# Side-chain changes in an antibody Fv against a Marinobacter DNA polymerase

The target is a DNA polymerase from Marinobacter, or possibly one domain of it: MGDQVDIREAVLVFGEKLAGRFDAVQLILFGSRARGDYHDESDADVAVVLAGQPGDFVDTKLEMAGLAFEVLLDTGVLIQALPVWECEWANPKGYSTPELLENIVRDGIVLWRAG

The starting antibody Fv is: VH: EVQLVQSGAEVKKPGESLKISCKGSGYTSRYALFGWVRQMPGKGLEWMGIISPYFGATRYSPSFQGQVTISADKSITTAYLQWSSLKASDTAMYYCARNDSPRYLREIHWGQGTLVTVSS VL: DIVMTQTPLSSPVTLGQPASISCRSSQSLLDRFGRTRLYWLQQRPGQPPRLLIYEVSNRASGVPDRFSGSGAGTDFTLKISRVEAEDVGVYYCMQSVQYPYTFGGGTKVEIK

Modelled complex:
Amino acid sequence: MGDQVDIREAVLVFGEKLAGRFDAVQLILFGSRARGDYHDESDADVAVVLAGQPGDFVDTKLEMAGLAFEVLLDTGVLIQALPVWECEWANPKGYSTPELLENIVRDGIVLWRAG
Amino acid sequence: EVQLVQSGAEVKKPGESLKISCKGSGYTSRYALFGWVRQMPGKGLEWMGIISPYFGATRYSPSFQGQVTISADKSITTAYLQWSSLKASDTAMYYCARNDSPRYLREIHWGQGTLVTVSS
Amino acid sequence: DIVMTQTPLSSPVTLGQPASISCRSSQSLLDRFGRTRLYWLQQRPGQPPRLLIYEVSNRASGVPDRFSGSGAGTDFTLKISRVEAEDVGVYYCMQSVQYPYTFGGGTKVEIK
Repeated sequence: MGDQVDIREAVLVFGEKLAGRFDAVQLILFGSRARGDYHDESDADVAVVLAGQPGDFVDTKLEMAGLAFEVLLDTGVLIQALPVWECEWANPKGYSTPELLENIVRDGIVLWRAG
Repeated sequence: EVQLVQSGAEVKKPGESLKISCKGSGYTSRYALFGWVRQMPGKGLEWMGIISPYFGATRYSPSFQGQVTISADKSITTAYLQWSSLKASDTAMYYCARNDSPRYLREIHWGQGTLVTVSS
Repeated sequence: DIVMTQTPLSSPVTLGQPASISCRSSQSLLDRFGRTRLYWLQQRPGQPPRLLIYEVSNRASGVPDRFSGSGAGTDFTLKISRVEAEDVGVYYCMQSVQYPYTFGGGTKVEIK
């Protein structure tokens, strides 16, 4: 019962930490937890949609992993962040793995949105 | 069955470097956190820092930030604690701890301890 | 940092008699999920610590029922209903609601 509430709260904590470092415009839960086929040890897969020009994916993901580690310490929830820039989000067919973005659009749960 | 085995006792002089290890056996969760705890002679326990081998990320307690380096190997089975230049005040017992389910924290596995003695 | 204060520092006890250990935190240990992240550890002489009680009152695996934990907010208690020789050691409270995780100063239980 409270498991999915705990996940939402952890993702919002993650969003608070992102706000000091990134111009995030959406946080979208995806993967097994969005589909409902998860177990207690399942990760929380979170797409972080970023405004502005695309940055270095590897460096951005590593910095977000540092913030996700803080969330793991604070909440016990393991978040796997996927940075996606708005231009990529708007054009999934042009993304390096288009099926991934298409699945997130289809199955994802928006947990937080700017503005 | 989880067992944590630490490297053996060390006798060092001030200014020397040292790296001690903590190797886990059995199942290792992606969620696993390794931590290092110092116990100075006749004193209590203090957390030094925590590492997630999966994230490759470390968080130090403030009084230990910049004083030691905590690391883990790529296989996520071994954590390390190291000093670049030991001081006499580093004389202590050092325990590693591992938690495989941080969300619930119902079990903590402990190493046997590594005694480090630093004297001139 | 959350300061954890234990009393007494030493608790000499006659075998078979109860022991009671107090831990007070400088702020609430209730997390945003409604869990109180207060833990008790036991360290027998010459041994590493072991987890005794998690989340205030839950006994860890293999811990005898003579150990019980209670409390809320900032005030917590560990009780041993009938002290046995194997219970000699130092007991620590610990919080994990906020990093850095912190321990109390310890309470030595010994047989008099």

The site includes a target helix carrying A65, A68, F69, L72 and L73, and the following strand with L78 and Q80. Around this largely hydrophobic patch lie an acidic loop, D40 to D43, and an N-terminal stretch that includes D3, D6, E9 and V13.

Binder residues carry the prefix H: (heavy chain) or L: (light chain), and target residues have none. Numbering runs sequentially along each chain. All structures here are computed, so every effect on binding is a prediction rather than a measurement. Each mutant is made from, and compared with, the working design, meaning the best design so far.

1. H:Y104T shortens a CDR-H3 tyrosine that only grazes target D3 and D40. Predicted binding stays about the same, and the tyrosine is retained. Threonine makes no steady contact, and H:Y31 loses its hydrogen bonds to D43. Neither the ring nor those bonds appears to contribute much in this setting.

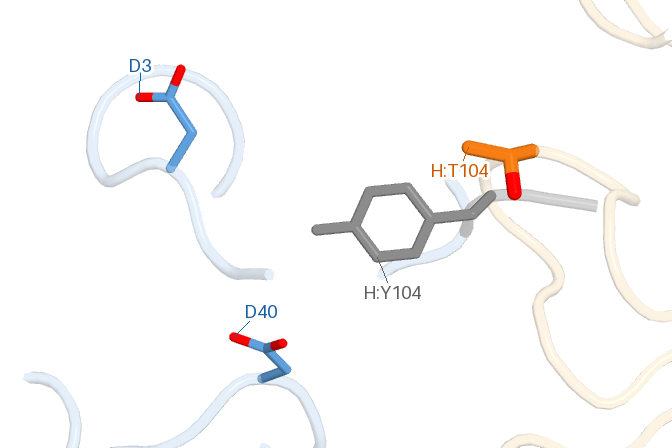
H:Y104T is shown with target D3 and D40, with the old side chain in gray, the new one in orange and target residues in blue. In every panel, a dashed line is a polar contact in that particular model; some don't hold up in repeat predictions, and the text doesn't count them.

2. L:R35V puts a small, uncharged side chain in place of a CDR-L1 arginine that forms a salt bridge with target D6. The modelled interaction gets stronger, and this mutant becomes the working design. Valine has no steady partner, but H:I50 now meets F69, while H:R103 and L:R37 hydrogen-bond to the backbone of T75 and L73, respectively. H:Y31 loses its bonds to D43, and H:P102 leaves L72. Removing the long arginine may let the surrounding loops settle against the end of the helix, outweighing the lost salt bridge.

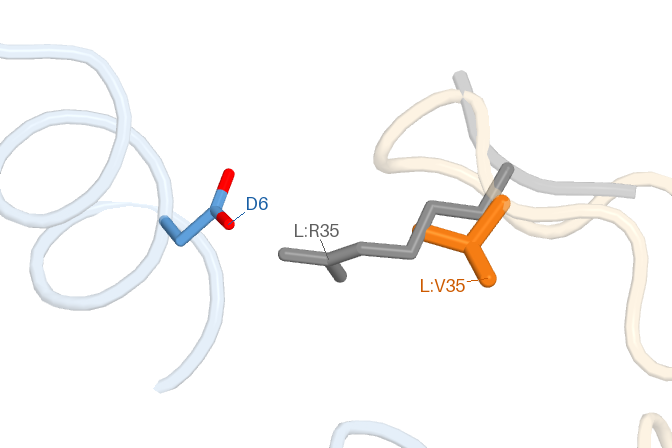
L:R35V is shown with target D6.

3. H:Y104T is now made in the design carrying L:V35, where the tyrosine rests against target T75. This time the mutation is predicted to diminish binding, and it is set aside. Threonine again finds no lasting contact, and the bond from H:R103 to the T75 backbone disappears. The ring seems to matter once it lies against the target, where it may also steady its neighbour. The cost of a mutation can thus depend on the rest of the design.

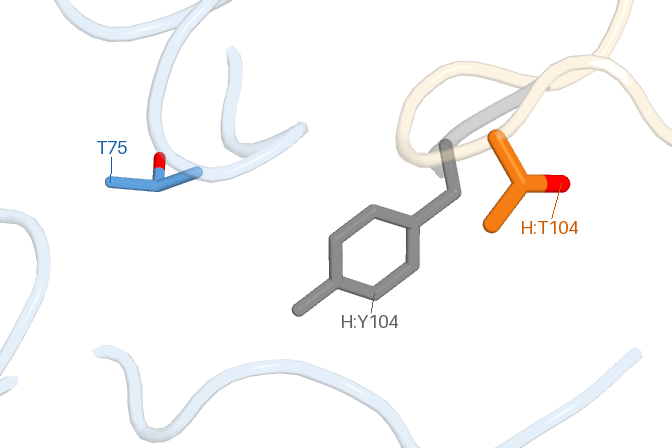
H:Y104T is shown with target T75.

4. L:R32Y exchanges a CDR-L1 arginine for tyrosine. The arginine pairs with target E9 and lies against V13. By the model, the mutant is far less likely to bind, so arginine stays. The mutant cannot be placed reliably on the target, which leaves its contacts unknown. A plausible reason for the loss is that a rigid, neutral ring cannot replace a flexible positive charge beside the acidic E9 and E16.

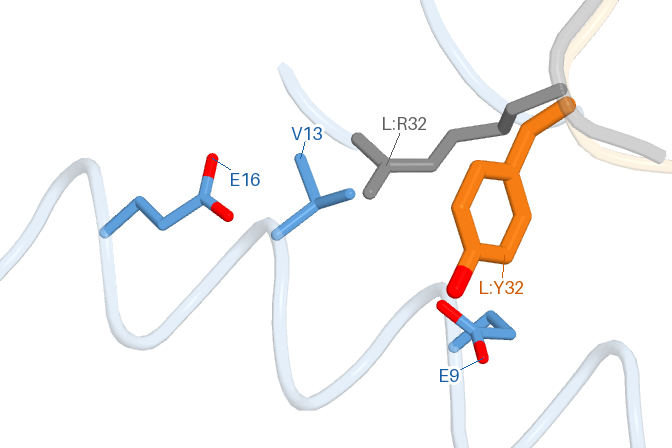
L:R32Y is laid onto the earlier design's pose, with target E9, V13 and E16.

5. L:R37Q alters an arginine that donates hydrogen bonds to the backbone of target L73 and D74. The modelled interaction gets weaker, and the working design is unchanged. Glutamine holds no steady contact, and H:R103 also loses its bond to T75. Exposed carbonyls at the C-terminal end of a helix suit a positively charged donor, and the shorter, neutral glutamine probably lacks both the reach and the attraction.

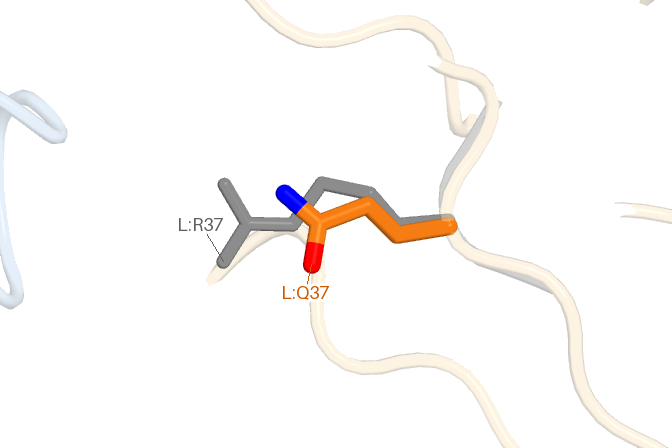
L:R37Q is shown with the old binder laid onto the new pose and no target residue near enough to draw.

6. H:F55L replaces a CDR-H2 ring that spreads across target A65, A68, F69, L72 and L78. The mutation is predicted to boost binding and is carried forward. Leucine touches only F69 and L78, while the adjacent H:Y54 gains packing against Q80. A somewhat smaller side chain that is still strongly hydrophobic may seat the loop more comfortably, even though it touches less of the target.

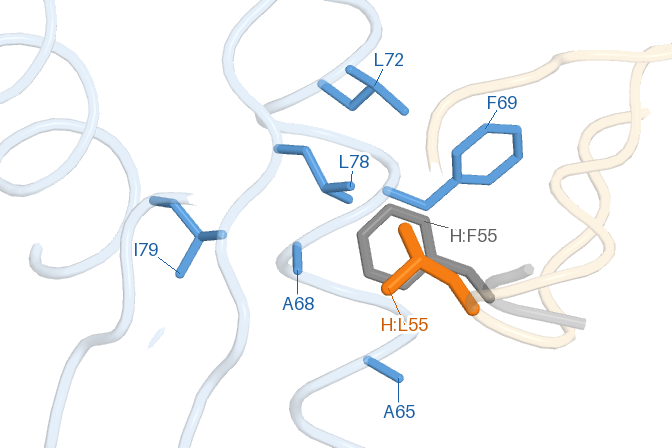
H:F55L is shown with target A65, A68, F69, L72, L78 and I79.

7. H:L33I swaps a CDR-H1 leucine, which at this stage touches target F69, for its isomer. The modelled interaction gets much stronger, and the mutation joins the working design. Isoleucine reaches L72 and L73 as well as F69. H:Y31 gains a hydrogen bond to Q4 and contact with L72, and H:Y54 settles against D43. In exchange, H:R59 leaves L73, H:P102 leaves E41, and H:R103 loses its salt bridge with D6. Since the isomers match in size, the likely cause is shape: branching nearer the backbone appears to fit this hydrophobic helix face better.

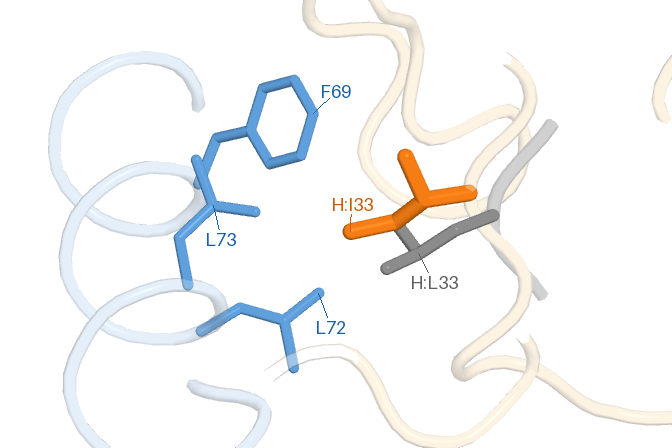
H:L33I is shown with target F69, L72 and L73.

8. H:A57M lengthens a CDR-H2 alanine that sits against target F69. The model makes this mutant less likely to bind, and alanine is kept. Methionine reaches A65 and G66 in addition to F69, but H:L55 loses a contact with A68 that it has in the working design. The added bulk may prop the loop away from the helix.

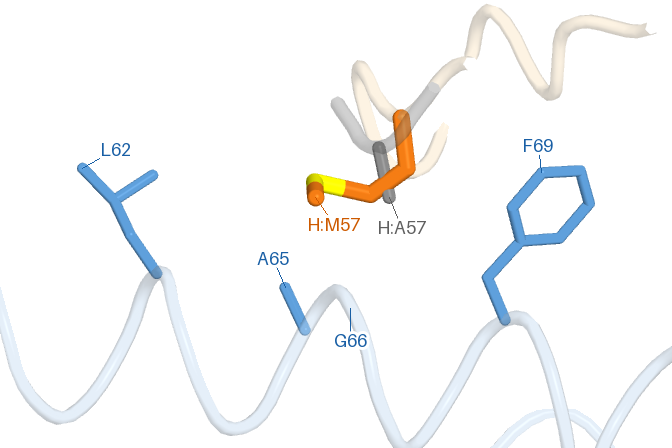
H:A57M is shown with target L62, A65, G66 and F69.

9. H:Y31K changes a CDR-H1 tyrosine that hydrogen-bonds to target Q4 and touches E41, L72 and L78. Predicted binding hardly moves, so the working design stands. Lysine keeps the contacts with Q4, L72 and L78 and adds a bond to the G76 backbone. It gives up E41, and H:R30 loses contact with L78. A long carbon chain with a polar tip apparently does much the same job as tyrosine here.

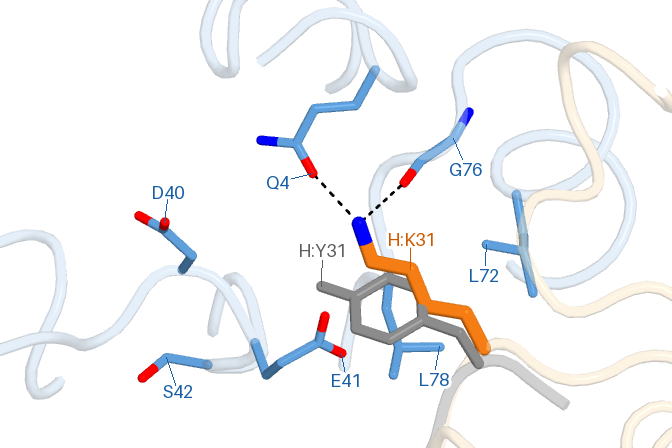
H:Y31K is shown with target Q4, D40, E41, S42, L72, G76 and L78.

10. H:A57E places an acid where alanine meets target F69. The prediction is diminished binding, and the mutation is dropped. Like methionine, glutamate touches A65, G66 and F69 while H:L55 loses A68. H:R59 also parts from E70. Since a neutral and a charged replacement both fare worse, size is the likelier shared cause, although a negative charge may be a further burden on this acidic target.

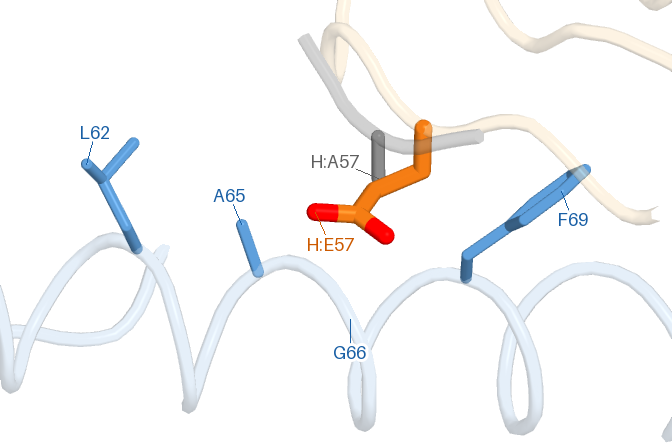
H:A57E is shown with target L62, A65, G66 and F69.

11. H:L55T substitutes threonine for the leucine now nestled against target A68, F69 and L78. The modelled interaction gets far weaker, and leucine remains. Threonine merely brushes L78, and H:Y54 loses its packing against D43. It is probably too short and polar to cover the patch. Taken with the phenylalanine result, this suggests that the position suits a hydrophobic side chain of intermediate size.

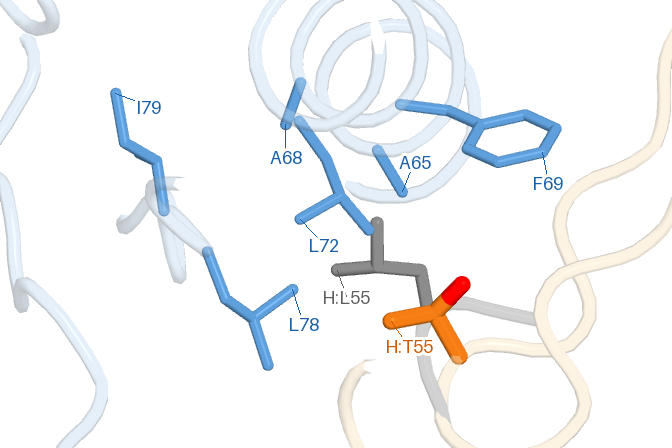
H:L55T is shown with target A65, A68, F69, L72, L78 and I79.

12. L:F33Y adds a hydroxyl to a CDR-L1 ring that contacts target V5 and T75. By the model, the mutant is about as likely to bind, and phenylalanine is left in place. Tyrosine keeps V5 and trades T75 for E9, while L:R37 loses its bond to the D74 backbone. These shifts seem roughly to balance.

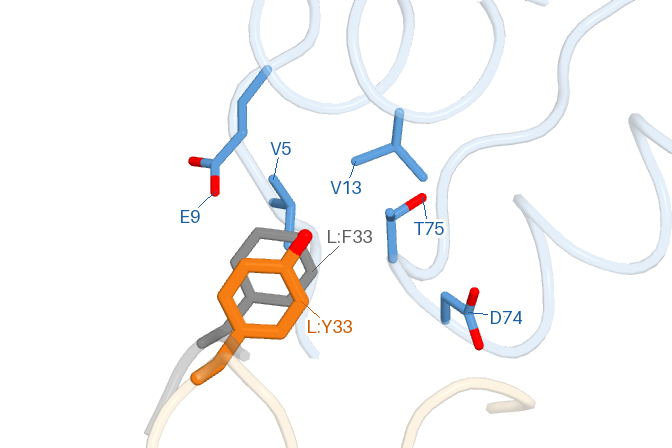
L:F33Y is shown with target V5, E9, V13, D74 and T75.

13. H:S52Y puts an aromatic ring in place of a CDR-H2 serine that touches target F69. This is predicted to diminish binding sharply, so serine is retained. Tyrosine reaches F69, L72 and L78, and H:R103 gains a bond to the D74 backbone. However, H:R30 shifts from L78 to E41, and H:Y31 loses both Q4 and E41. The ring probably crowds a surface that CDR-H1 already covers.

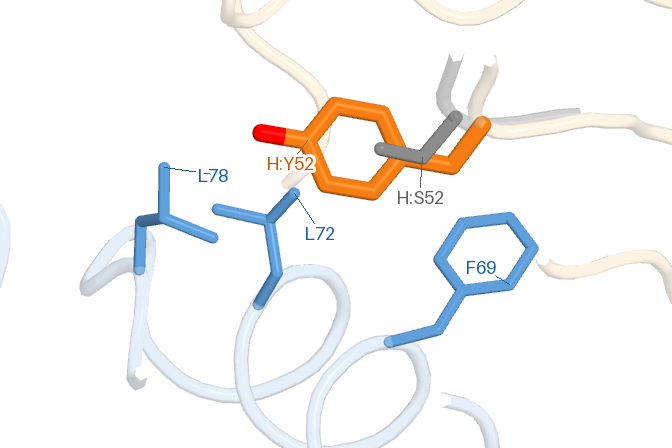
H:S52Y is shown with target F69, L72 and L78.

14. H:Y54F removes the hydroxyl from a CDR-H2 tyrosine that hydrogen-bonds to target D43 and lies against D43, L78 and Q80. The modelled interaction is essentially unchanged, and the mutation is not adopted. Phenylalanine keeps L78 and Q80 but loses D43, and H:R30 no longer touches L78. The ring, more than its hydrogen bond, appears to supply this position's contribution.

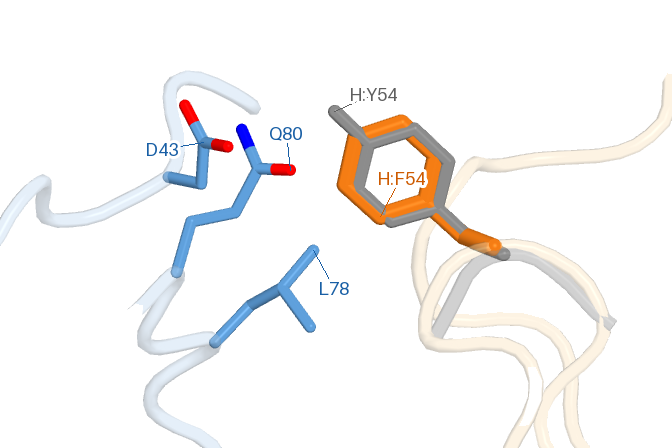
H:Y54F is shown with target D43, L78 and Q80.

The best design of the series combines L:R35V, H:F55L and H:L33I. Its interface is modelled with confidence, and it is predicted to be far more likely to bind than the starting Fv.

Its sequence is: VH: EVQLVQSGAEVKKPGESLKISCKGSGYTSRYAIFGWVRQMPGKGLEWMGIISPYLGATRYSPSFQGQVTISADKSITTAYLQWSSLKASDTAMYYCARNDSPRYLREIHWGQGTLVTVSS VL: DIVMTQTPLSSPVTLGQPASISCRSSQSLLDRFGVTRLYWLQQRPGQPPRLLIYEVSNRASGVPDRFSGSGAGTDFTLKISRVEAEDVGVYYCMQSVQYPYTFGGGTKVEIK

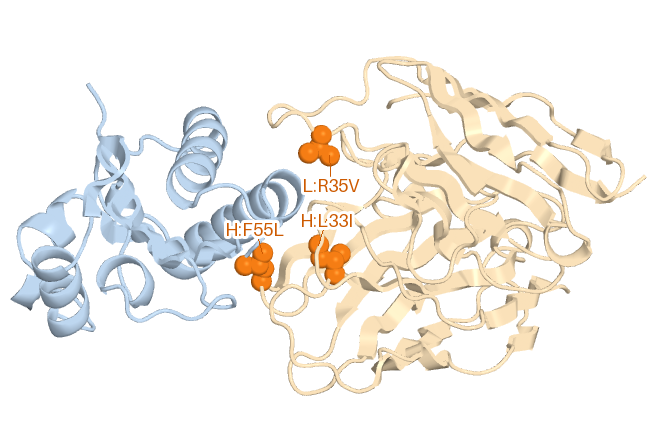
The whole final complex is shown with the target in pale blue, the binder in pale orange and the side chains that differ from the start as orange spheres.

For this target, the predictions favor a closely fitted hydrophobic cover over F69, L72, L73 and L78, with isoleucine at H:33 and leucine at H:55. Beside these, they favor small residues, as in H:S52 and H:A57. They also favor L:R32 near the acidic E9 and E16, and L:R37 at the backbone of L73 and D74, whereas L:35 does better with valine than with arginine. H:Y104 is worth keeping once it can lie against T75. There is more freedom at H:31, which accepts tyrosine or lysine, and at H:54 and L:33, which accept tyrosine or phenylalanine.

The changes to avoid, by the model, are a short polar residue at H:55, loss of the arginine at L:32 or L:37, and extra bulk at H:52 or H:57, even when the larger side chain touches more of the target.